Design review of an antibody Fv against a Pseudomonas response regulatory domain

The site on this Pseudomonas response regulatory domain-containing protein posed a mixed chemical problem. Its helices and loops set leucines and aromatic rings among several carboxylates and an arginine, so a binder had to cover greasy surface without leaving buried charges unpartnered.

Target sequence: MINKALRIMIADPEHAQRLRLERDLNRQGYYAIAPVPSLSDLLNLVEYGDRGFDLVLMNASLAGTEGFNLDDFCRDHSSVGQVFIYDLPPQQLTIQSAKIDDRLVFSAVQLPEAASIRRLAHKADLSRLSVIS

Starting Fv: VH: EVQLVQSGAELKKPGESLKISCKASGYTFTNFLIVWVRQMPGEGLEWMGSINTDNSQTRYSLSFEGRVTFSVDKSTTTAYLQWSSLKVSDSAIYYCARASQYGRRSQRLDPWGQGTLVTVSS VL: DIVMTQSPSSLSASVGDRVTITCRASQSIRDYLNWYQQKPGKAPKVLIYAADRLQSGIPSRFSGSGSGSHFTLTISSLQPEDFATYYCQETDSRFTSTFGQGTKVEIK

A model of the two together, with the target as the first chain:
């Protein structure tokens, strides 16, 4: 069933996209949403916030910022569950880079569809339950 | 090539001012911090502080706060370390180094400039 | 402020020896520790970051281990070019950082 306690971040520089994703999540019963427009805001919330995030939806433009390292991010923030990076240029999906963390999911879709978000939210919820034992 | 190239050696007298430079190339300057490190003759490395190259926000070690000033010029991708009044005890090699501003692990210092020798003697 | 203490202050070893340098922090710094090598007259260079991650281009004879407040740098088989001073650095502090005092490695 829907876990209303799931905490979800939307990291996207485009206001309209953040709003659309938040509305789609709200329609599915997820209300603990933190939309952020920048890496700085993302890092402030995960580094200095009280709780981690179960799911992070991140636009590839933020993930690909020079000087930002996704593997270091995942290692620094074990309280972050699943990270879904979308709007990745198709040629970058085939770039050979050793995936160090299984929490990372990459996609070329410009904006995640409601079904994909639901699937990711369910996967994030299952990961929480297995850790709790 | 990611490089940091520092200005040349300086020979100064006590009480004089000094501004030394660190020119960055080969990367997006505003995406990384610049860190300054002092090494006194025959001694180890001392972390002096950092500057955010995008908004000029500075962090100083307590030992250096109020004693030096960091600044940047984005248009020339150059960082500066400045003294208003040098002391003999400021004689040292000064390094600049690059660190990412997007995480604590990313603050490993890579690359380093070649160092600037500052000699202050009366 | 976090105090970083290295030991030994200096050591001499032969080519081929296994060398271990330790670094202790005055409080837990988790795994936010880097190791640097500085050869005479040169700028330092990073060897290890995040306690145990080998920097690209650094030979595999260098390794790091530890977490919390006790860390080691190991050179599995010392080479002539490894004559240098080695420094640890904590990066756990929010706005500042601290280096250890250094360990000088001399090769006979």
């Amino acid at each position: 069933m829907i876990n209303k306690a799931l905490r979800i971040m939307i990291a996207d520089p485009e206001h309209a996209q953040r709003l659309r994703l938040e509305r789609d999540l709200n329609r599915q019963g997820y209300y603990a949403i933190a939309p952020v427009p920048s890496l700085s805001d993302l890092l402030n919330l995960v580094e200095y916030g009280d709780r981690g995030f179960d799911l992070v939806l991140m636009n590839a433009s933020l993930a690909g910022t020079e000087g930002f390292n996704l593997d270091d991010f995942c290692r620094d923030h074990s309280s972050v569950g699943q990270v879904f990076i979308y709007d990745l240029p198709p040629q970058q999906l085939t770039i050979q880079s050793a995936k160090i963390d299984d929490r990372l999911v990459f996609s070329a879709v410009q904006l995640p569809e409601a079904a994909s978000i639901r699937r990711l939210a369910h996967k994030a919820d299952l990961s929480r339950l297995s850790v709790i034992s | 090539e990611v490089q940091l190239v520092q200005s040349g050696a300086e020979l100064k007298k006590p009480g004089e001012s000094l501004k030394i430079s660190c020119k960055a190339s080969g990367y997006t300057f505003t995406n990384f911090l610049i860190v300054w490190v002092r090494q006194m003759p025959g001694e180890g490395l001392e972390w002096m502080g950092s500057i955010n190259t995008d908004n000029s926000q500075t962090r100083y070690s307590l030992s250096f706060e109020g004693r030096v000033t960091f600044s940047v010029d984005k248009s020339t991708t150059t960082a500066y370390l400045q003294w208003s009044s040098l002391k003999v005890s400021d004689s040292a090699i000064y390094y600049c180094a690059r660190a990412s501003q997007y995480g604590r692990r990313s603050q490993r210092l890579d690359p380093w400039g070649q160092g600037t020798l500052v000699t202050v003697s009366s | 402020d976090i105090v970083m203490t290295q030991s030994p202050s200096s050591l001499s070893a032969s080519v081929g020896d296994r060398v271990t340098i330790t670094c202790r922090a005055s409080q837990s710094i988790r795994d936010y520790l880097n190791w640097y090598q500085q050869k005479p007259g040169k700028a330092p260079k990073v060897l290890i970051y995040a306690a145990d991650r080998l920097q690209s281009g650094i030979p595999s004879r260098f390794s790091g281990s530890g977490s919390g407040s006790h860390f080691t740098l190991t050179i599995s088989s010392l080479q002539p070019e490894d004559f240098a001073t080695y420094y640890c650095q904590e990066t756990d502090s929010r706005f500042t950082s601290t280096f250890g005092q250094g360990t000088k490695v001399e090769i006979k």

All structures and binding effects described here were computed, not measured. Binder residues carry H: or L: for the heavy or light chain, target residues have no prefix, and numbering is sequential along each chain.

The first variant, H:R105K/L:D52N, replaced H:Arg105, which contacted Arg75 and formed a salt bridge with Asp76, and L:Asp52, which paired with Arg75. With these edits, predicted association improved, and the variant became the current lead. The lysine lay against Asp76 and the asparagine was free, while L:Tyr49 gained a hydrogen bond to Asp72 and L:Arg53 paired with Asp76, perhaps outweighing the lost bridges.

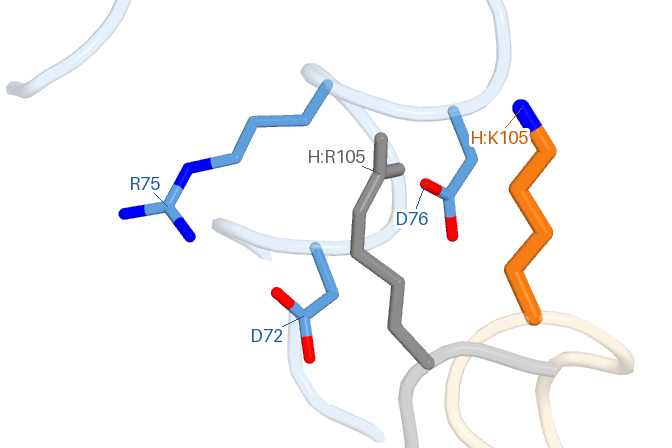
H:R105K is shown with Asp72, Arg75 and Asp76, the old side chain gray, the new one orange and target residues blue. Each close-up shows one of several predicted models, with close polar atoms joined by dashes; the description keeps to bonds found in a majority of the models.

In H:D54Y/H:G103T, the old aspartate had no lasting contact and the glycine only grazed Leu43 and Glu47. Swapping in the pair gave a weaker predicted binder. H:Thr103 met Asp72 and H:Tyr54 found no partner. The contacts did not explain the loss.

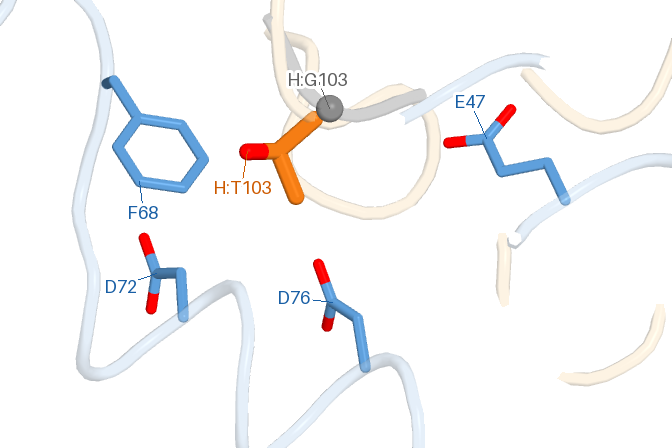
H:G103T is shown with Glu47, Phe68, Asp72 and Asp76.

H:N31D/H:Y102H/H:K105T changed an asparagine bonded to the Glu66 backbone, a tyrosine spanning Leu39, Leu43, Thr65, Gly67 and Phe68, and the lysine beside Asp76. The edits compromised predicted affinity. In a shifted pose, H:His102 kept only Leu43 and Phe68, and H:Thr105 touched Asp72 and Arg75. H:Asp31 sat near Glu66, so repulsion may have contributed.

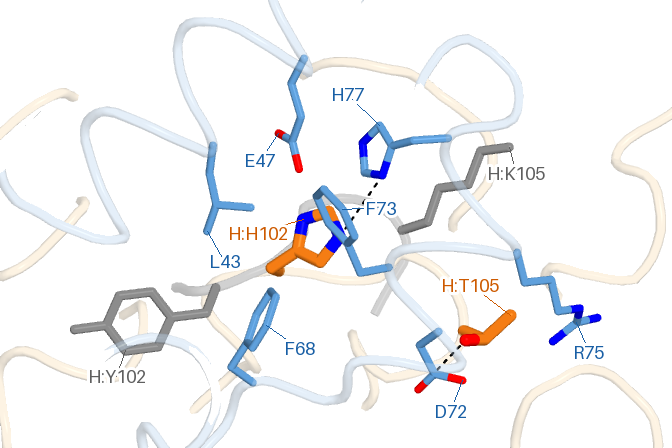
H:Y102H/H:K105T is shown with Leu43, Phe68, Asp72 and Arg75.

H:Y27T/H:Y102Q altered the same broadly engaged tyrosine, plus another that merely brushed Glu66. With these edits, modelled association seemed to hold, and the current lead stayed. H:Thr27 hydrogen-bonded to Glu66, while H:Gln102 touched Phe68 and Asp72 and bonded to the Asn69 backbone. New polar contacts may have offset the lost cover of the leucines.

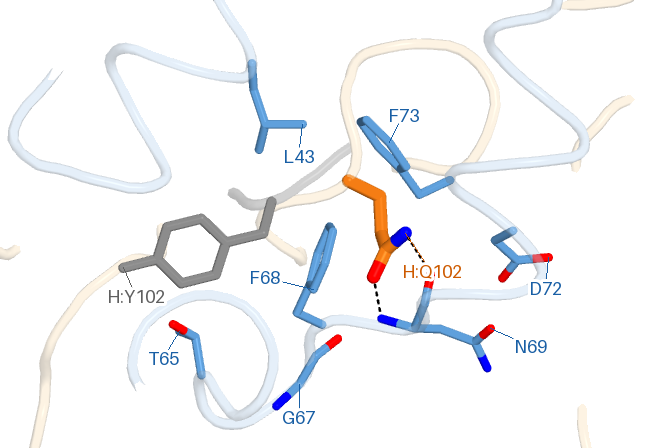
H:Y102Q is shown with Leu43, Phe68, Asn69 and Asp72.

H:R104P/H:K105R/H:S106N rewrote part of CDR-H3, where the arginine bonded to Glu47 and Tyr48, the lysine touched Asp76 and the serine bonded to Asp72. The swap left the binder weaker in the prediction. The pose moved, with H:Pro104 against Glu47, H:Arg105 against Asp76 and H:Asn106 bonded to Asp76. Proline cannot donate a hydrogen bond, a plausible cost beside an acidic surface.

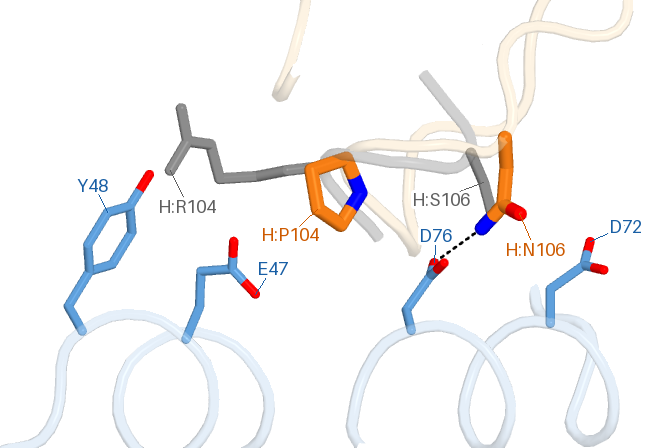
H:R104P/H:S106N is shown with Glu47, Tyr48, Asp72 and Asp76.

H:G103T/H:K105R/L:D92Y replaced the glycine near Leu43 and Glu47, the lysine on Asp76 and an unengaged aspartate. The combination boosted predicted affinity and became the current lead. In a shifted pose, H:Thr103 nestled against Phe68, Asp72 and Phe73, and H:Arg105 formed a salt bridge with Asp72 despite nearby Arg75. H:Asn52 bonded to Ser40 and H:Arg59 to Tyr48, while L:Tyr92 stayed free. Threonine's methyl group probably suited the aromatic patch, but each heavy-chain edit had also appeared in a losing variant, so the benefit seemed to depend on context.

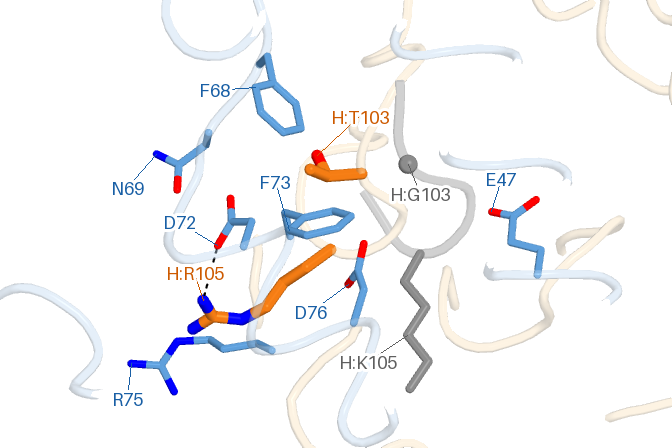
H:G103T/H:K105R is shown with Phe68, Asp72, Phe73, Arg75 and Asp76.

L:Y32R/L:R94S changed a tyrosine that hydrogen-bonded to the Asp76 side chain and the backbone of Arg75 and Asp76, and an arginine bonded to the Glu47 backbone. With these edits, predicted association deteriorated sharply. L:Arg32 paired with Asp76, and L:Ser94 lost touch with the target. A salt bridge apparently could not replace the backbone bonds.

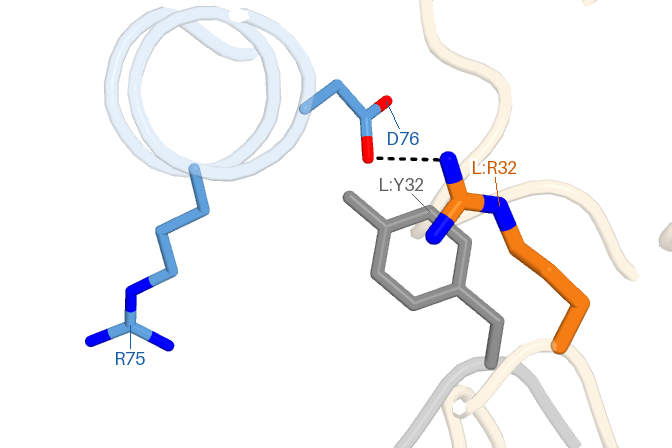
L:Y32R is shown with Arg75 and Asp76.

In H:T28S/L:R30V, the threonine had bonded to Glu66 and the arginine to the Arg75 backbone. Once they were swapped, the binder was predicted to be weaker. H:Ser28 held Glu66 through its own backbone, but L:Val30 made no lasting contact, presumably being too short and nonpolar to stand in for arginine.

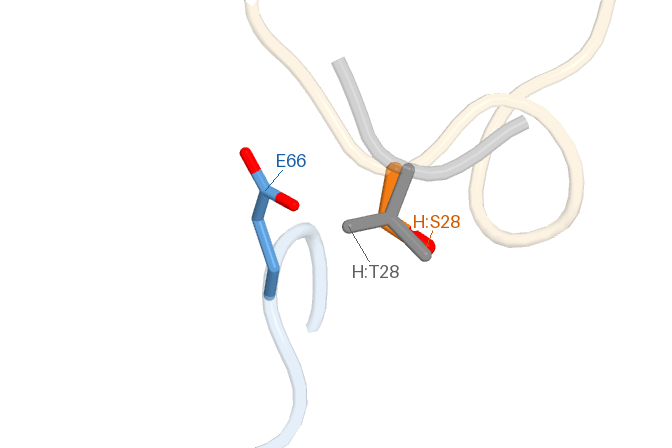
H:T28S is shown with Glu66.

H:Y102R/L:Y32F replaced the tyrosine covering Leu39, Leu43 and Phe68 and the one bonded to Arg75 and Asp76. The pair severely compromised predicted affinity. H:Arg102 gave up Leu43 but bonded to Ser40 and Gly67, while L:Phe32 scarcely reached Asp76. The missing hydroxyl was a likely cause, though a charge on the hydrophobic patch may also have hurt.

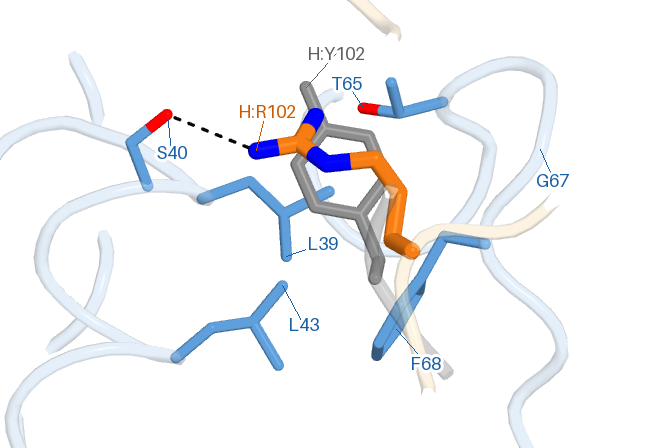
H:Y102R is shown with Leu39, Ser40, Leu43, Gly67 and Phe68.

H:N31G/H:R105Q/L:Y32P changed the asparagine against Thr65 and Glu66, the arginine paired with Asp72 and the tyrosine holding Arg75 and Asp76. With these edits, computed association fell steeply. The binder could not be placed reliably, so no contacts could explain the result, although glycine and proline may have disturbed the loops.

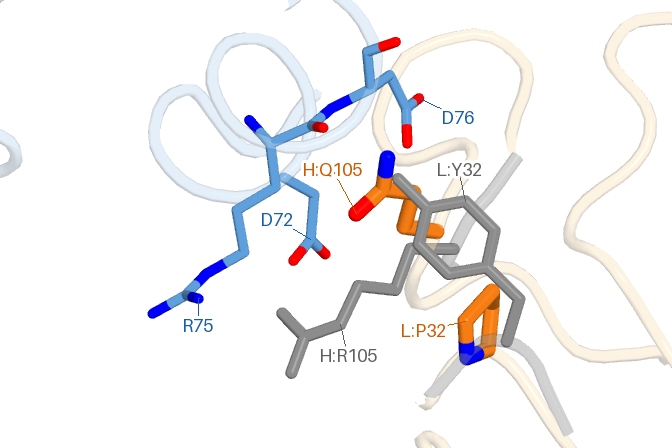
H:R105Q/L:Y32P is laid onto the earlier design's pose, with Asp72, Arg75 and Asp76.

H:R59G/L:Y32F/L:R53T replaced an arginine bonded to Tyr48, the same light-chain tyrosine and an arginine close to Arg75. The swap produced a far weaker predicted binder. H:Gly59 and L:Thr53 were unengaged, and L:Phe32 again only skimmed Asp76. Lost hydrogen bonds seemingly outweighed any relief of repulsion.

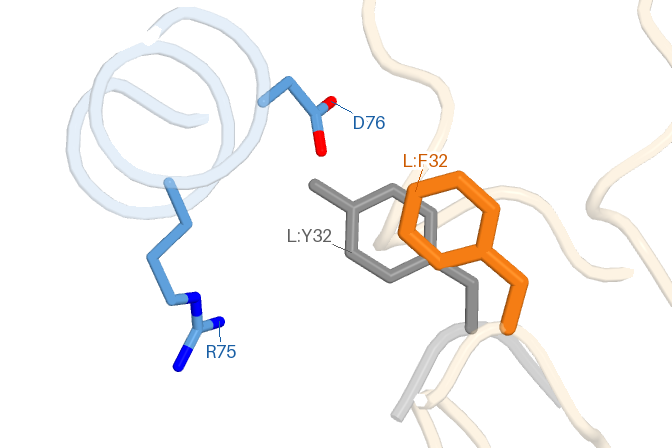
L:Y32F is shown with Arg75 and Asp76.

In H:F32T/L:F95L, the heavy-chain ring had rested on Glu66 and Gly67 and the light-chain ring on Tyr48. The edits greatly reduced predicted affinity. Neither smaller residue kept a stable contact, suggesting that one or both sites needed the reach and flat face of a ring.

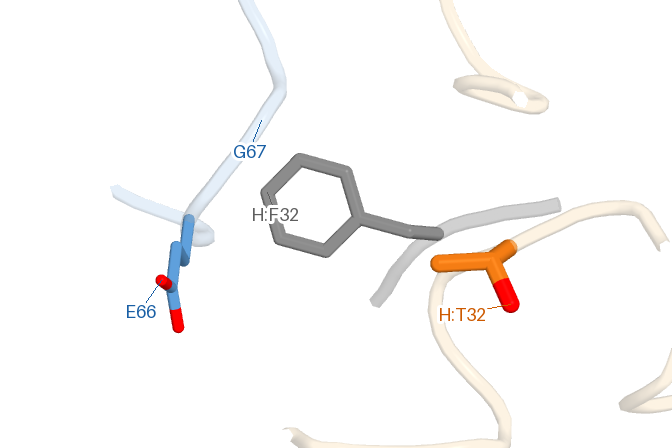
H:F32T is shown with Glu66 and Gly67.

H:Y27L/H:S106Y changed the tyrosine brushing Glu66 and the serine bonded to Asp72. With these edits, predicted association deteriorated greatly, and no dependable pose emerged. Since H:Tyr27 had been replaced before without net loss, crowding by H:Tyr106 was the likelier cause, though unconfirmed.

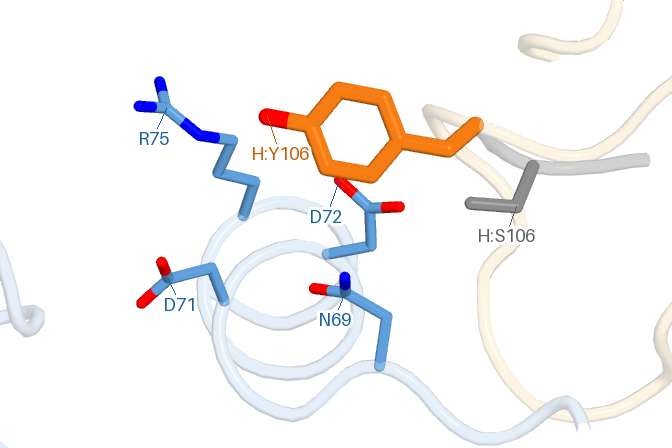
H:S106Y is laid onto the earlier design's pose, with Asn69, Asp71, Asp72 and Arg75.

H:A99G/L:R94K replaced an alanine with no lasting target contact and the arginine bonded to the Glu47 backbone. Swapping them in gave a stronger predicted binder, which became the current lead. L:Lys94 kept the bond and H:Gly99 remained unengaged, while H:Arg59 gained a salt bridge to Glu47, L:Phe95 reached Glu47 and H:Arg104 settled against Asp76. Either edit may have let its neighbours fit more closely.

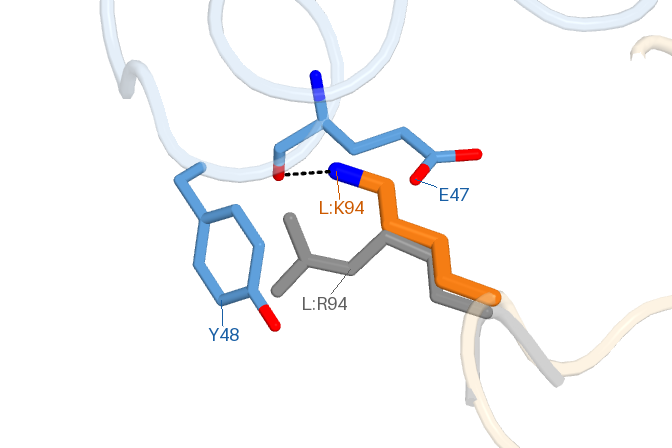
L:R94K is shown with Glu47 and Tyr48.

That variant was the best overall, with a confidently modelled interface and far better predicted binding than the start. It carried H:A99G/H:G103T/L:D52N/L:D92Y/L:R94K, with H:Arg105 restored.

Final Fv: VH: EVQLVQSGAELKKPGESLKISCKASGYTFTNFLIVWVRQMPGEGLEWMGSINTDNSQTRYSLSFEGRVTFSVDKSTTTAYLQWSSLKVSDSAIYYCARGSQYTRRSQRLDPWGQGTLVTVSS VL: DIVMTQSPSSLSASVGDRVTITCRASQSIRDYLNWYQQKPGKAPKVLIYAANRLQSGIPSRFSGSGSGSHFTLTISSLQPEDFATYYCQETYSKFTSTFGQGTKVEIK

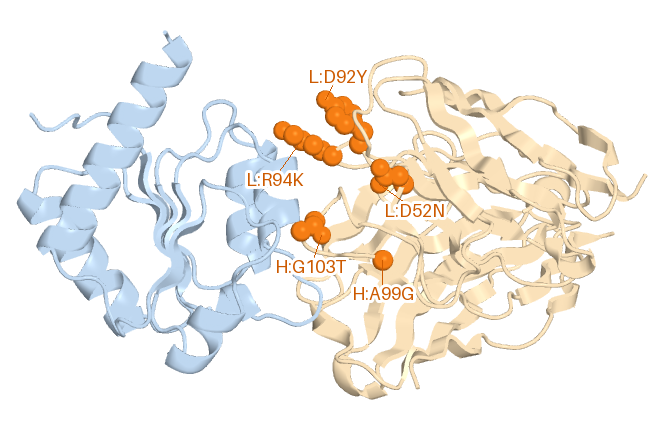
The final complex is shown with the target pale blue, the binder pale orange and side chains that differ from the start as orange spheres.

The predictions favored hydrogen-bond donors arranged around a covered hydrophobic patch, although no edit was tested alone. The most consistent signal was L:Tyr32, which held Arg75 and Asp76: every variant that replaced it, even with phenylalanine, fared far worse. The target's acids were best met by H:Arg105 and a small H:Ser106 at Asp72, H:Arg59 at Glu47 and H:Thr28 at Glu66. H:Arg104 engaged Asp76, and the long donors L:Arg30 and L:Lys94 reached the target backbone.

For packing, the predictions favored H:Tyr102 over Leu39, Leu43 and Phe68, though glutamine was tolerated in an earlier lead, and H:Thr103 against Phe68 and Phe73 in the company of H:Arg105 and L:Tyr92. They also favored keeping the rings of H:Phe32 and L:Phe95. They argued against an acid beside Glu66, proline in place of contacting residues, bulk in place of H:Ser106, and shortening side chains that reached the target backbone.